Mutating a minibinder against a hotdog fold thioesterase

This site on a hotdog fold thioesterase from Pseudomonadota poses a problem of mixed chemistry. Nonpolar and aromatic side chains lie among charges of both signs and loops with exposed backbone, so a binder must cover the greasy surface without stranding polar groups. All structures and binding changes here are computed predictions, with no laboratory measurement behind them.

Target sequence: MMDEYQVPEGFRHYSGPSPAEDNIGPFFYRKLDDELLLGMRATDKHANGNGSVHGGVLLAFADYAVTMLALSGVSGETCVTVSLNSDFMAAAQLGDWVTGSGEVVRRTGSMTFVRGQLAVDDATVLSFQAVARRLKRRD

Starting binder, 84 residues: MSLMEELEDLLSDSDDQDAVIQAFFEKNGMDYELYKNDAEAKDEFDLFLLEANSMPRAEMQAQAEEIFAWFRNGGKGSAEPLKR

A model of the two together, with the target as the first chain:
Amino acid sequence: MMDEYQVPEGFRHYSGPSPAEDNIGPFFYRKLDDELLLGMRATDKHANGNGSVHGGVLLAFADYAVTMLALSGVSGETCVTVSLNSDFMAAAQLGDWVTGSGEVVRRTGSMTFVRGQLAVDDATVLSFQAVARRLKRRD
Amino acid sequence: MSLMEELEDLLSDSDDQDAVIQAFFEKNGMDYELYKNDAEAKDEFDLFLLEANSMPRAEMQAQAEEIFAWFRNGGKGSAEPLKR
Repeated sequence: MMDEYQVPEGFRHYSGPSPAEDNIGPFFYRKLDDELLLGMRATDKHANGNGSVHGGVLLAFADYAVTMLALSGVSGETCVTVSLNSDFMAAAQLGDWVTGSGEVVRRTGSMTFVRGQLAVDDATVLSFQAVARRLKRRD
Repeated sequence: MSLMEELEDLLSDSDDQDAVIQAFFEKNGMDYELYKNDAEAKDEFDLFLLEANSMPRAEMQAQAEEIFAWFRNGGKGSAEPLKR
């Protein structure tokens, strides 16, 4: 899997709770010097009608980033996205390594506010801001 | 309640995750200076907390105990608890 997607060194994949992420992804993550980074490799299955990465795929990856950011610093939880607002600023192309990054802006009660971006080679492809509701995990 | 479950509750109830982790380390004899000053150790502990949100509970408990012990021992010995 890691070789198949030419995953950069340091990124991991945890095969876990989401069939949708398995089908649309795989999605990857790493932490380096206190920064959480998400990643995906754009492949043929991600193409839109014009041959670029489909905007819906980028939104699914942004939602993954929201989840990972919102759950950073807690454990024993899951979350659901309440809102995800985004602006598409540039296209991503097949073969690109798309990164996601961001920050928790505020954590209050069960609500977590995040903002971030998706990028290719430091060029912003999509900016987002989101609200996630955290929930205790049901085993 | 396990130590990891105690940590989970404290993190869930707080706006200041860093303060919770510091207090938890100090209460449990874990080397907070190692956590704070070793970027790799800090990143791996923080990633474990994030990954634990998706782990089966028995697996999470076993890994948590190994990681806590590693920090109690000042990071000496095998680094396998941090390599997941």

The binder docks mainly through helix 4, which runs from the target's D33 and D34, past Y29 and K31, to M68, L71 and the loop around S75. Helix 1 also meets that loop. Each round mutates the reference, the best design so far. Mutated residues are always the binder's, and the partners they touch are the target's.

Round 1. L11->V shortens a helix 1 leucine resting on target V74, and L47->R puts a charge where a helix 4 leucine packs against Y29 and K31. Predicted affinity falls sharply, and no reliable complex emerges. Arginine may be repelled by the target's K31 and R12, although the valine could also contribute.

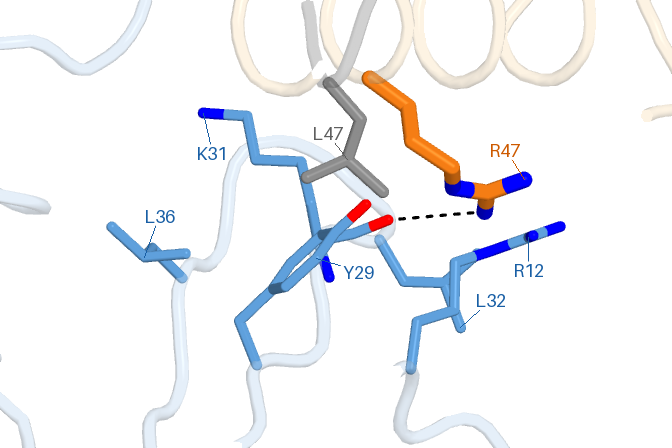
L47->R near target R12, Y29 and K31, with the old side chain gray, the new one orange and target residues blue. These views use one predicted model apiece and draw its polar contacts as dashes; a bond that most other predictions lack is treated as absent in the text.

Round 2. L47->Y places a ring at the same contact with Y29 and K31. Q17->D alters a helix 2 residue lying on target G73, and R84->Q removes a terminal charge near target R12. The variant is far inferior by the score, with no trustworthy docking. Position 47 may have little room for long or bulky side chains, but neither substitution there is tested alone.

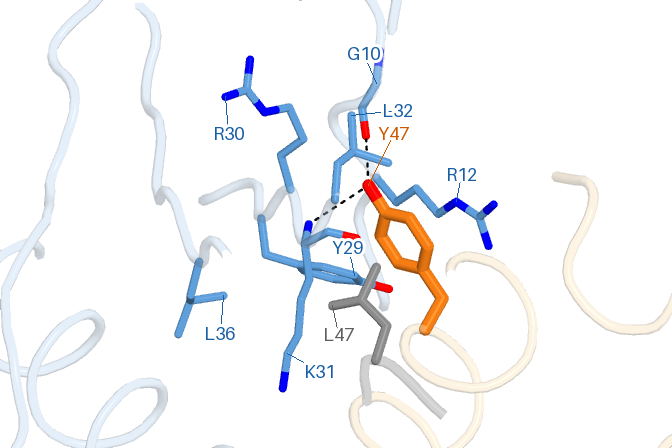
L47->Y among target R12, Y29, R30 and K31.

Round 3. Tyrosines replace two acids: E8->Y in helix 1, where glutamate lies against target S75 and G76, and D46->Y in helix 4, where aspartate forms a salt bridge with K31. A large predicted loss follows, and the binder's placement becomes uncertain. Tyrosine cannot supply that charge pair, and either ring might crowd the interface.

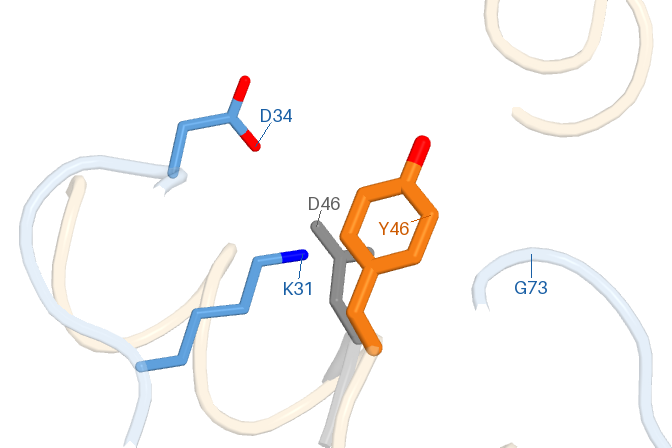
D46->Y overlaid on the reference pose, with target K31, D34 and G73.

Round 4. E8->K reverses the charge beside target S75 and G76, while S54->N enlarges a helix 4 serine touching Y14. Predicted affinity falls steeply. Without a dependable model of the complex, the two effects cannot be separated, though lysine may be unwelcome near a target segment that carries K136 and R137.

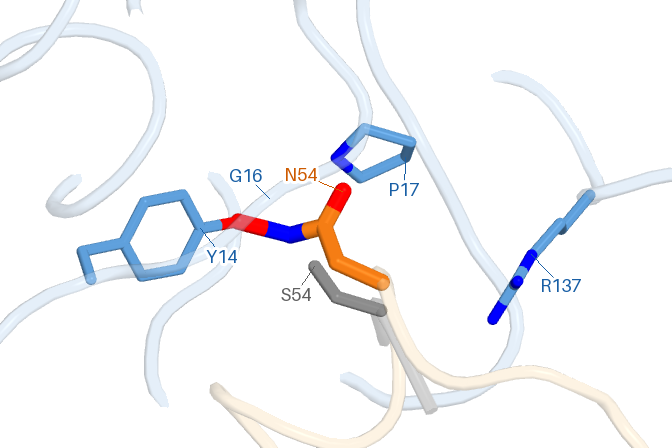
S54->N beside target Y14, P17 and R137.

Round 5. N53->Y replaces a helix 4 asparagine that hydrogen-bonds to the backbone of target V74, G76 and E77. A39->S and E59->I change residues that only graze D33 and Y14, respectively. The result is a large predicted loss with no settled binding mode. N53->Y is the likeliest cause, since a ring cannot reproduce the bonding of a compact amide.

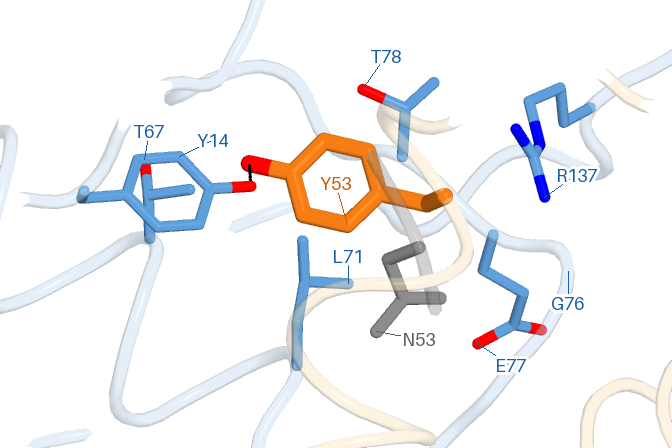
N53->Y with target L71, G76, E77 and R137.

Round 6. D43->H changes a helix 4 aspartate that packs against target K31 and L32 and bonds to the backbone of D33 and D34, despite their like charge. R57->D reverses a helix 5 charge lying near R137 and paired with D139. This design is much inferior by the score, and its position is unresolved. Histidine may fit the loop backbone poorly, and the new aspartate could repel target D139.

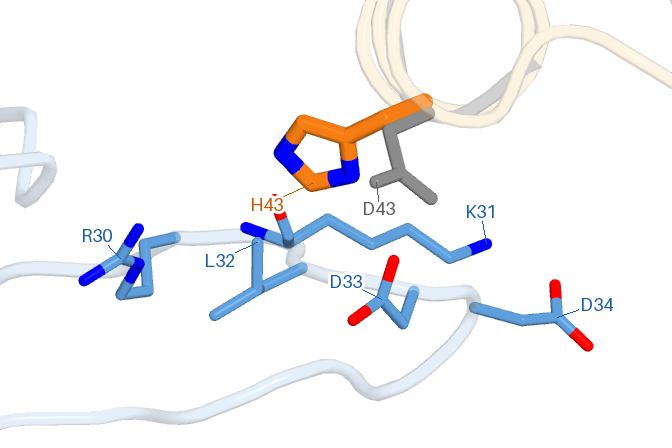
D43->H overlaid on the reference pose, with target K31, L32, D33 and D34.

Round 7. S14->D and A39->I alter residues at the fringe of target R107 and D33, respectively. E44->D shortens the helix 4 acid paired with R12. Predicted affinity drops heavily, leaving no credible complex to inspect. Aspartate keeps the charge at position 44, so the added charge at 14 or bulk at 39 may matter more, but the cause is undetermined.

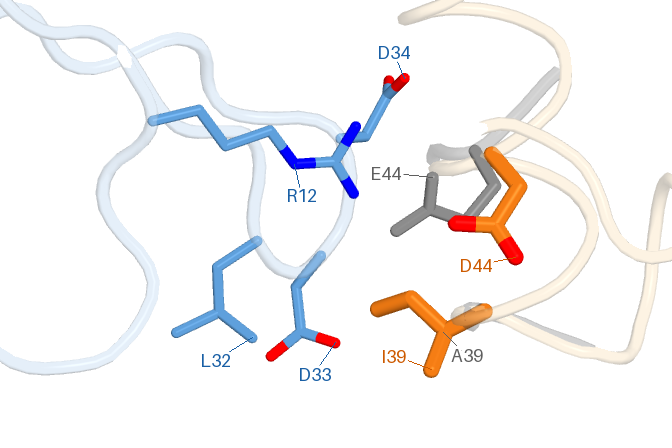
A39->I and E44->D overlaid on the reference pose, with target R12, L32, D33 and D34.

Round 8. L50->F enlarges the helix 4 leucine seated on target L36, M68 and L71, and S54->D adds a charge beside Y14. The predicted loss is large. F50 keeps L36 and M68 but leaves L71 for Y29, K31 and S72, while D54 touches Y14 and forms a backbone hydrogen bond with it. Binder E8 gains bonds to S75 and G76, but binder D43 loses its hold on K31 and D34. The ring may displace the helix, and a charge next to nonpolar surface may be costly.

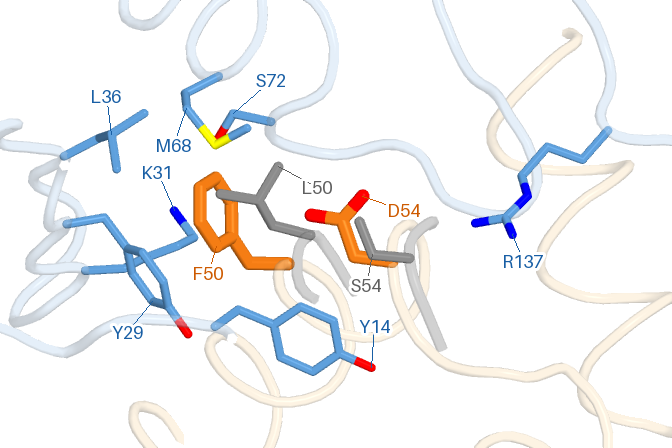
L50->F and S54->D with target Y14, Y29, L36, M68 and S72.

Round 9. S2->T changes a residue with no lasting target contact, and S54->F puts an aromatic ring in place of the serine on target Y14. Predicted affinity rises, and both mutations enter the reference. F54 packs against Y14, T67, M68 and L71, and binder N53 adds a hydrogen bond to the L71 backbone. T2 stays clear of the target. The ring probably fills a nonpolar hollow that serine, asparagine and aspartate cover poorly, though it is not tested alone.

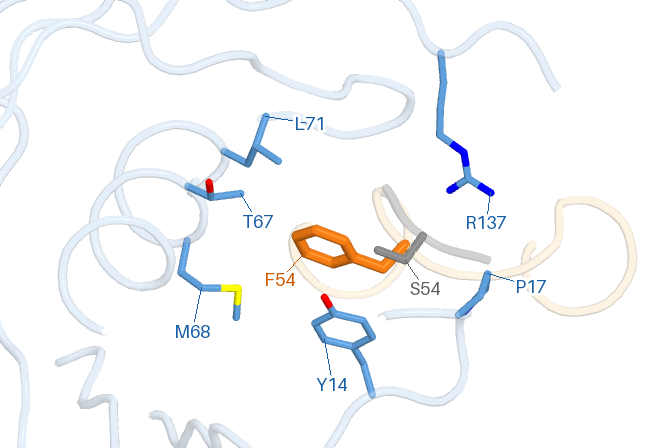
S54->F among target Y14, T67, M68 and L71.

Round 10. M4->P introduces proline into helix 1, where methionine brushes target S75. E44->Q neutralizes the partner of R12, and E59->L changes a helix 5 residue with no consistent contact. The variant is far inferior by the score and finds no reliable placement. Proline may disturb the helix, and glutamine cannot form the salt bridge.

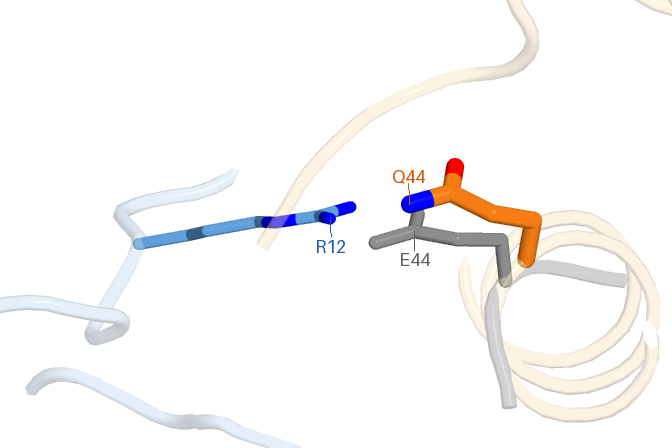
E44->Q overlaid on the reference pose, beside target R12.

Round 11. D9->F removes the helix 1 partner of target K136, and L50->R puts a charge against L36, M68 and L71. E51->D shortens a helix 4 glutamate that pairs with R12 and both bonds to and packs on Y29. Predicted affinity falls greatly, with no convincing docked structure. Burying arginine in the nonpolar patch is the most plausible liability.

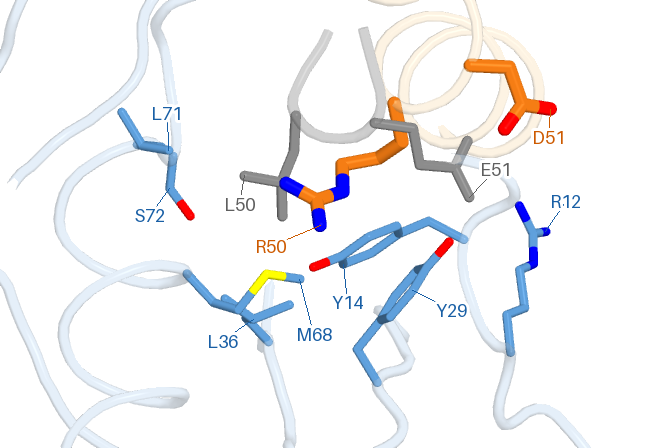
L50->R and E51->D overlaid on the reference pose, with target R12, Y29, L36, M68 and L71.

Round 12. E44->W and E51->D change the two glutamates paired with target R12, the second of which also engages Y29. The outcome is a predicted loss. W44 makes no persistent contact, while D51 keeps its salt bridge and hydrogen bond but stops packing on Y29. Binder L50 and R84 pick up contacts with Y29 and R12, respectively, and binder D43 releases K31 and D34. The missing acid at 44 and reduced packing at 51 could each be responsible.

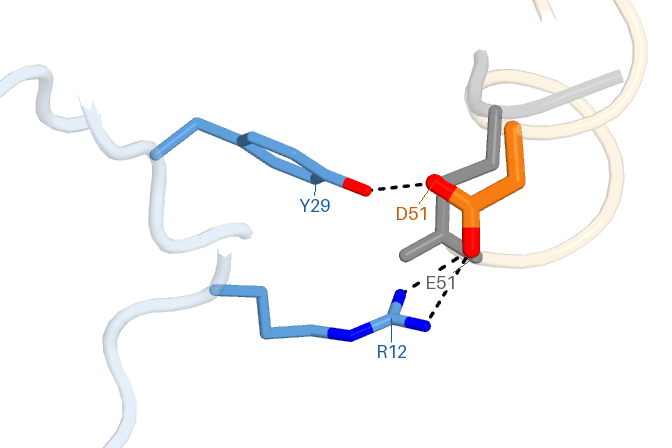
E51->D with target R12 and Y29.

Round 13. D9->Y replaces the aspartate paired with target K136, and D43->A truncates the residue holding the stretch from K31 to D34. This variant is inferior by the score. Y9 and A43 merely skim K136 and K31, respectively, though binder E8 gains a bond to S75. The backbone bonds made by D43 may be worth more than relief from its acidic neighbors.

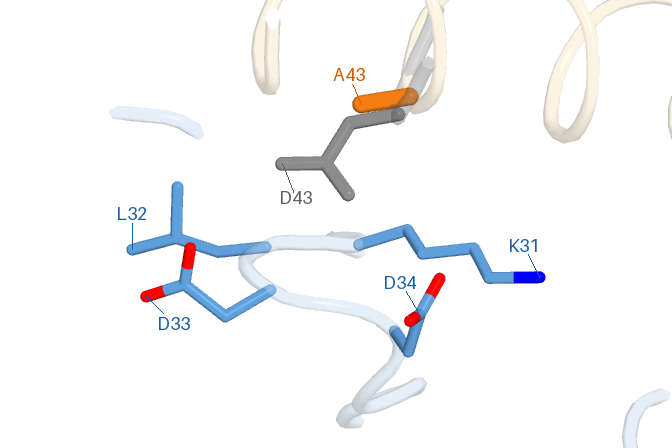
D43->A beside target K31, L32, D33 and D34.

Round 14. E8->Q neutralizes the residue on target S75 and G76, E51->L removes the acid engaging R12 and Y29, and R57->L replaces the arginine near R137 and D139. Predicted affinity is essentially unchanged, so the reference stays. Q8 keeps its packing and bonds to S75, L51 still packs on Y29, and L57 hardly reaches D139. Binder D9 and D46 lose their salt bridges, while binder D43 gains contact with D33 and E59 bonds to Y14. These salt bridges appear dispensable here, and packing on Y29 may matter more than charge at 51.

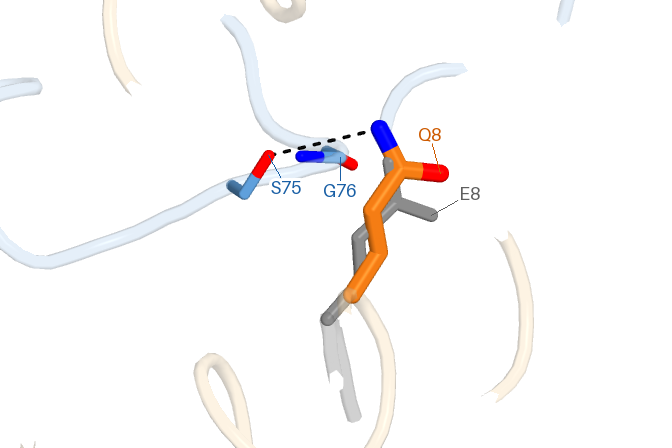
E8->Q with target S75 and G76.

Round 15. A39->Y enlarges a residue at the edge of target D33, K42->Q removes the helix 4 partner of D34, and R57->V shortens the side chain resting on D139. A large predicted loss results. Y39 and Q42 make only glancing contact, V57 shifts to target R138, and binder D43 lets go of L32. Since leucine is tolerated at 57, the lost K42 salt bridge or valine's weak helix preference is a better suspect than the missing arginine.

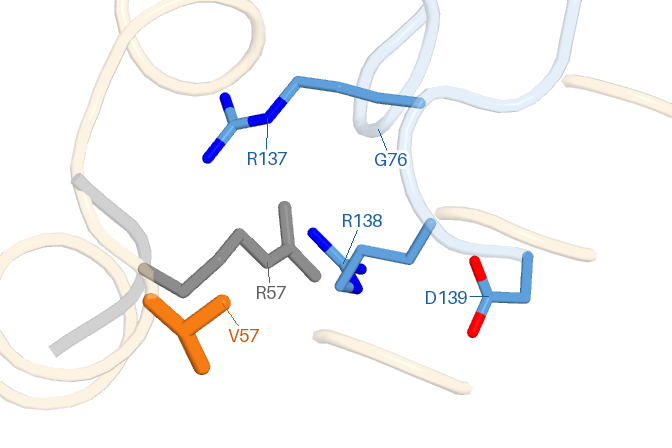
R57->V near target R137, R138 and D139.

Round 16. Three mutations fall in helix 4: A41->V at a position with no regular target contact, E44->D at the salt bridge with target R12, and L49->V where the backbone bonds to S75. The variant is superior by the score, and all three are kept. D44 and V49 preserve those interactions, and V41 remains out of contact. Binder L47 reaches R30, E59 bonds to Y14 and the L82 backbone bonds to R12, while F54 leaves L71. A subtle reseating may explain the gain, but the contacts single out no mutation. E44->D also appears in round 7, so its effect cannot be judged apart from its companions.

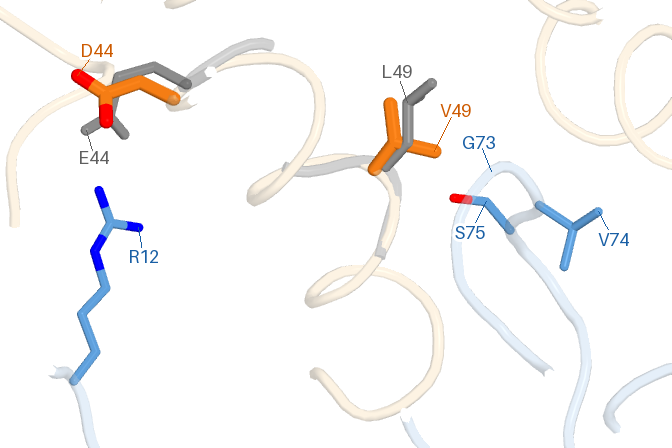
L49->V and E44->D with target R12, G73, V74 and S75.

The best design is that of round 16, carrying S2->T, A41->V, E44->D, L49->V and S54->F. It is far superior to the start by the score, and its interface is modelled with confidence.

Final sequence: MTLMEELEDLLSDSDDQDAVIQAFFEKNGMDYELYKNDAEVKDDFDLFVLEANFMPRAEMQAQAEEIFAWFRNGGKGSAEPLKR

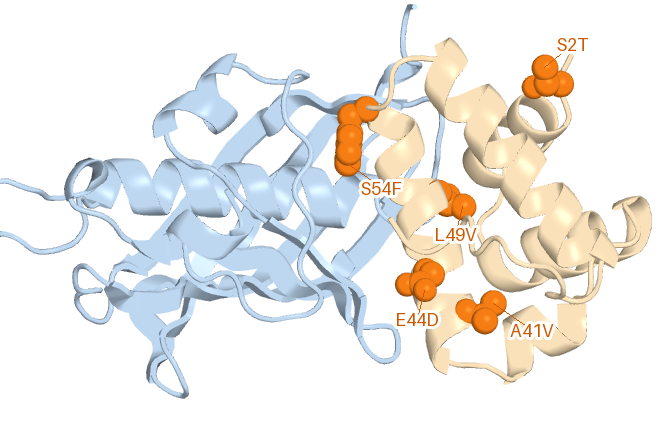
The final complex, with the target pale blue, the binder pale orange and side chains that differ from the start shown as orange spheres.

The predictions favor a nonpolar center on helix 4: leucine at 47 against target Y29 and K31, leucine at 50 on L36, M68 and L71, and phenylalanine at 54, which finally sits among Y14, P17, Y29 and M68. Around it they favor compact groups that bond to target backbone, N53 for the loop from V74 to E77 and D43 for D33 and D34. An acid at 44 facing R12 and a lysine at 42 facing D34 appear worth keeping, as does a side chain at 51 long enough to pack on Y29. Binder positions 8, 51 and 57 can give up their charges together. The changes to avoid are arginine or aromatic rings at 47 and 50, a ring at 53, asparagine or aspartate at 54, and loss of the aspartate at 43. Because every round combines mutations, these preferences remain inferences.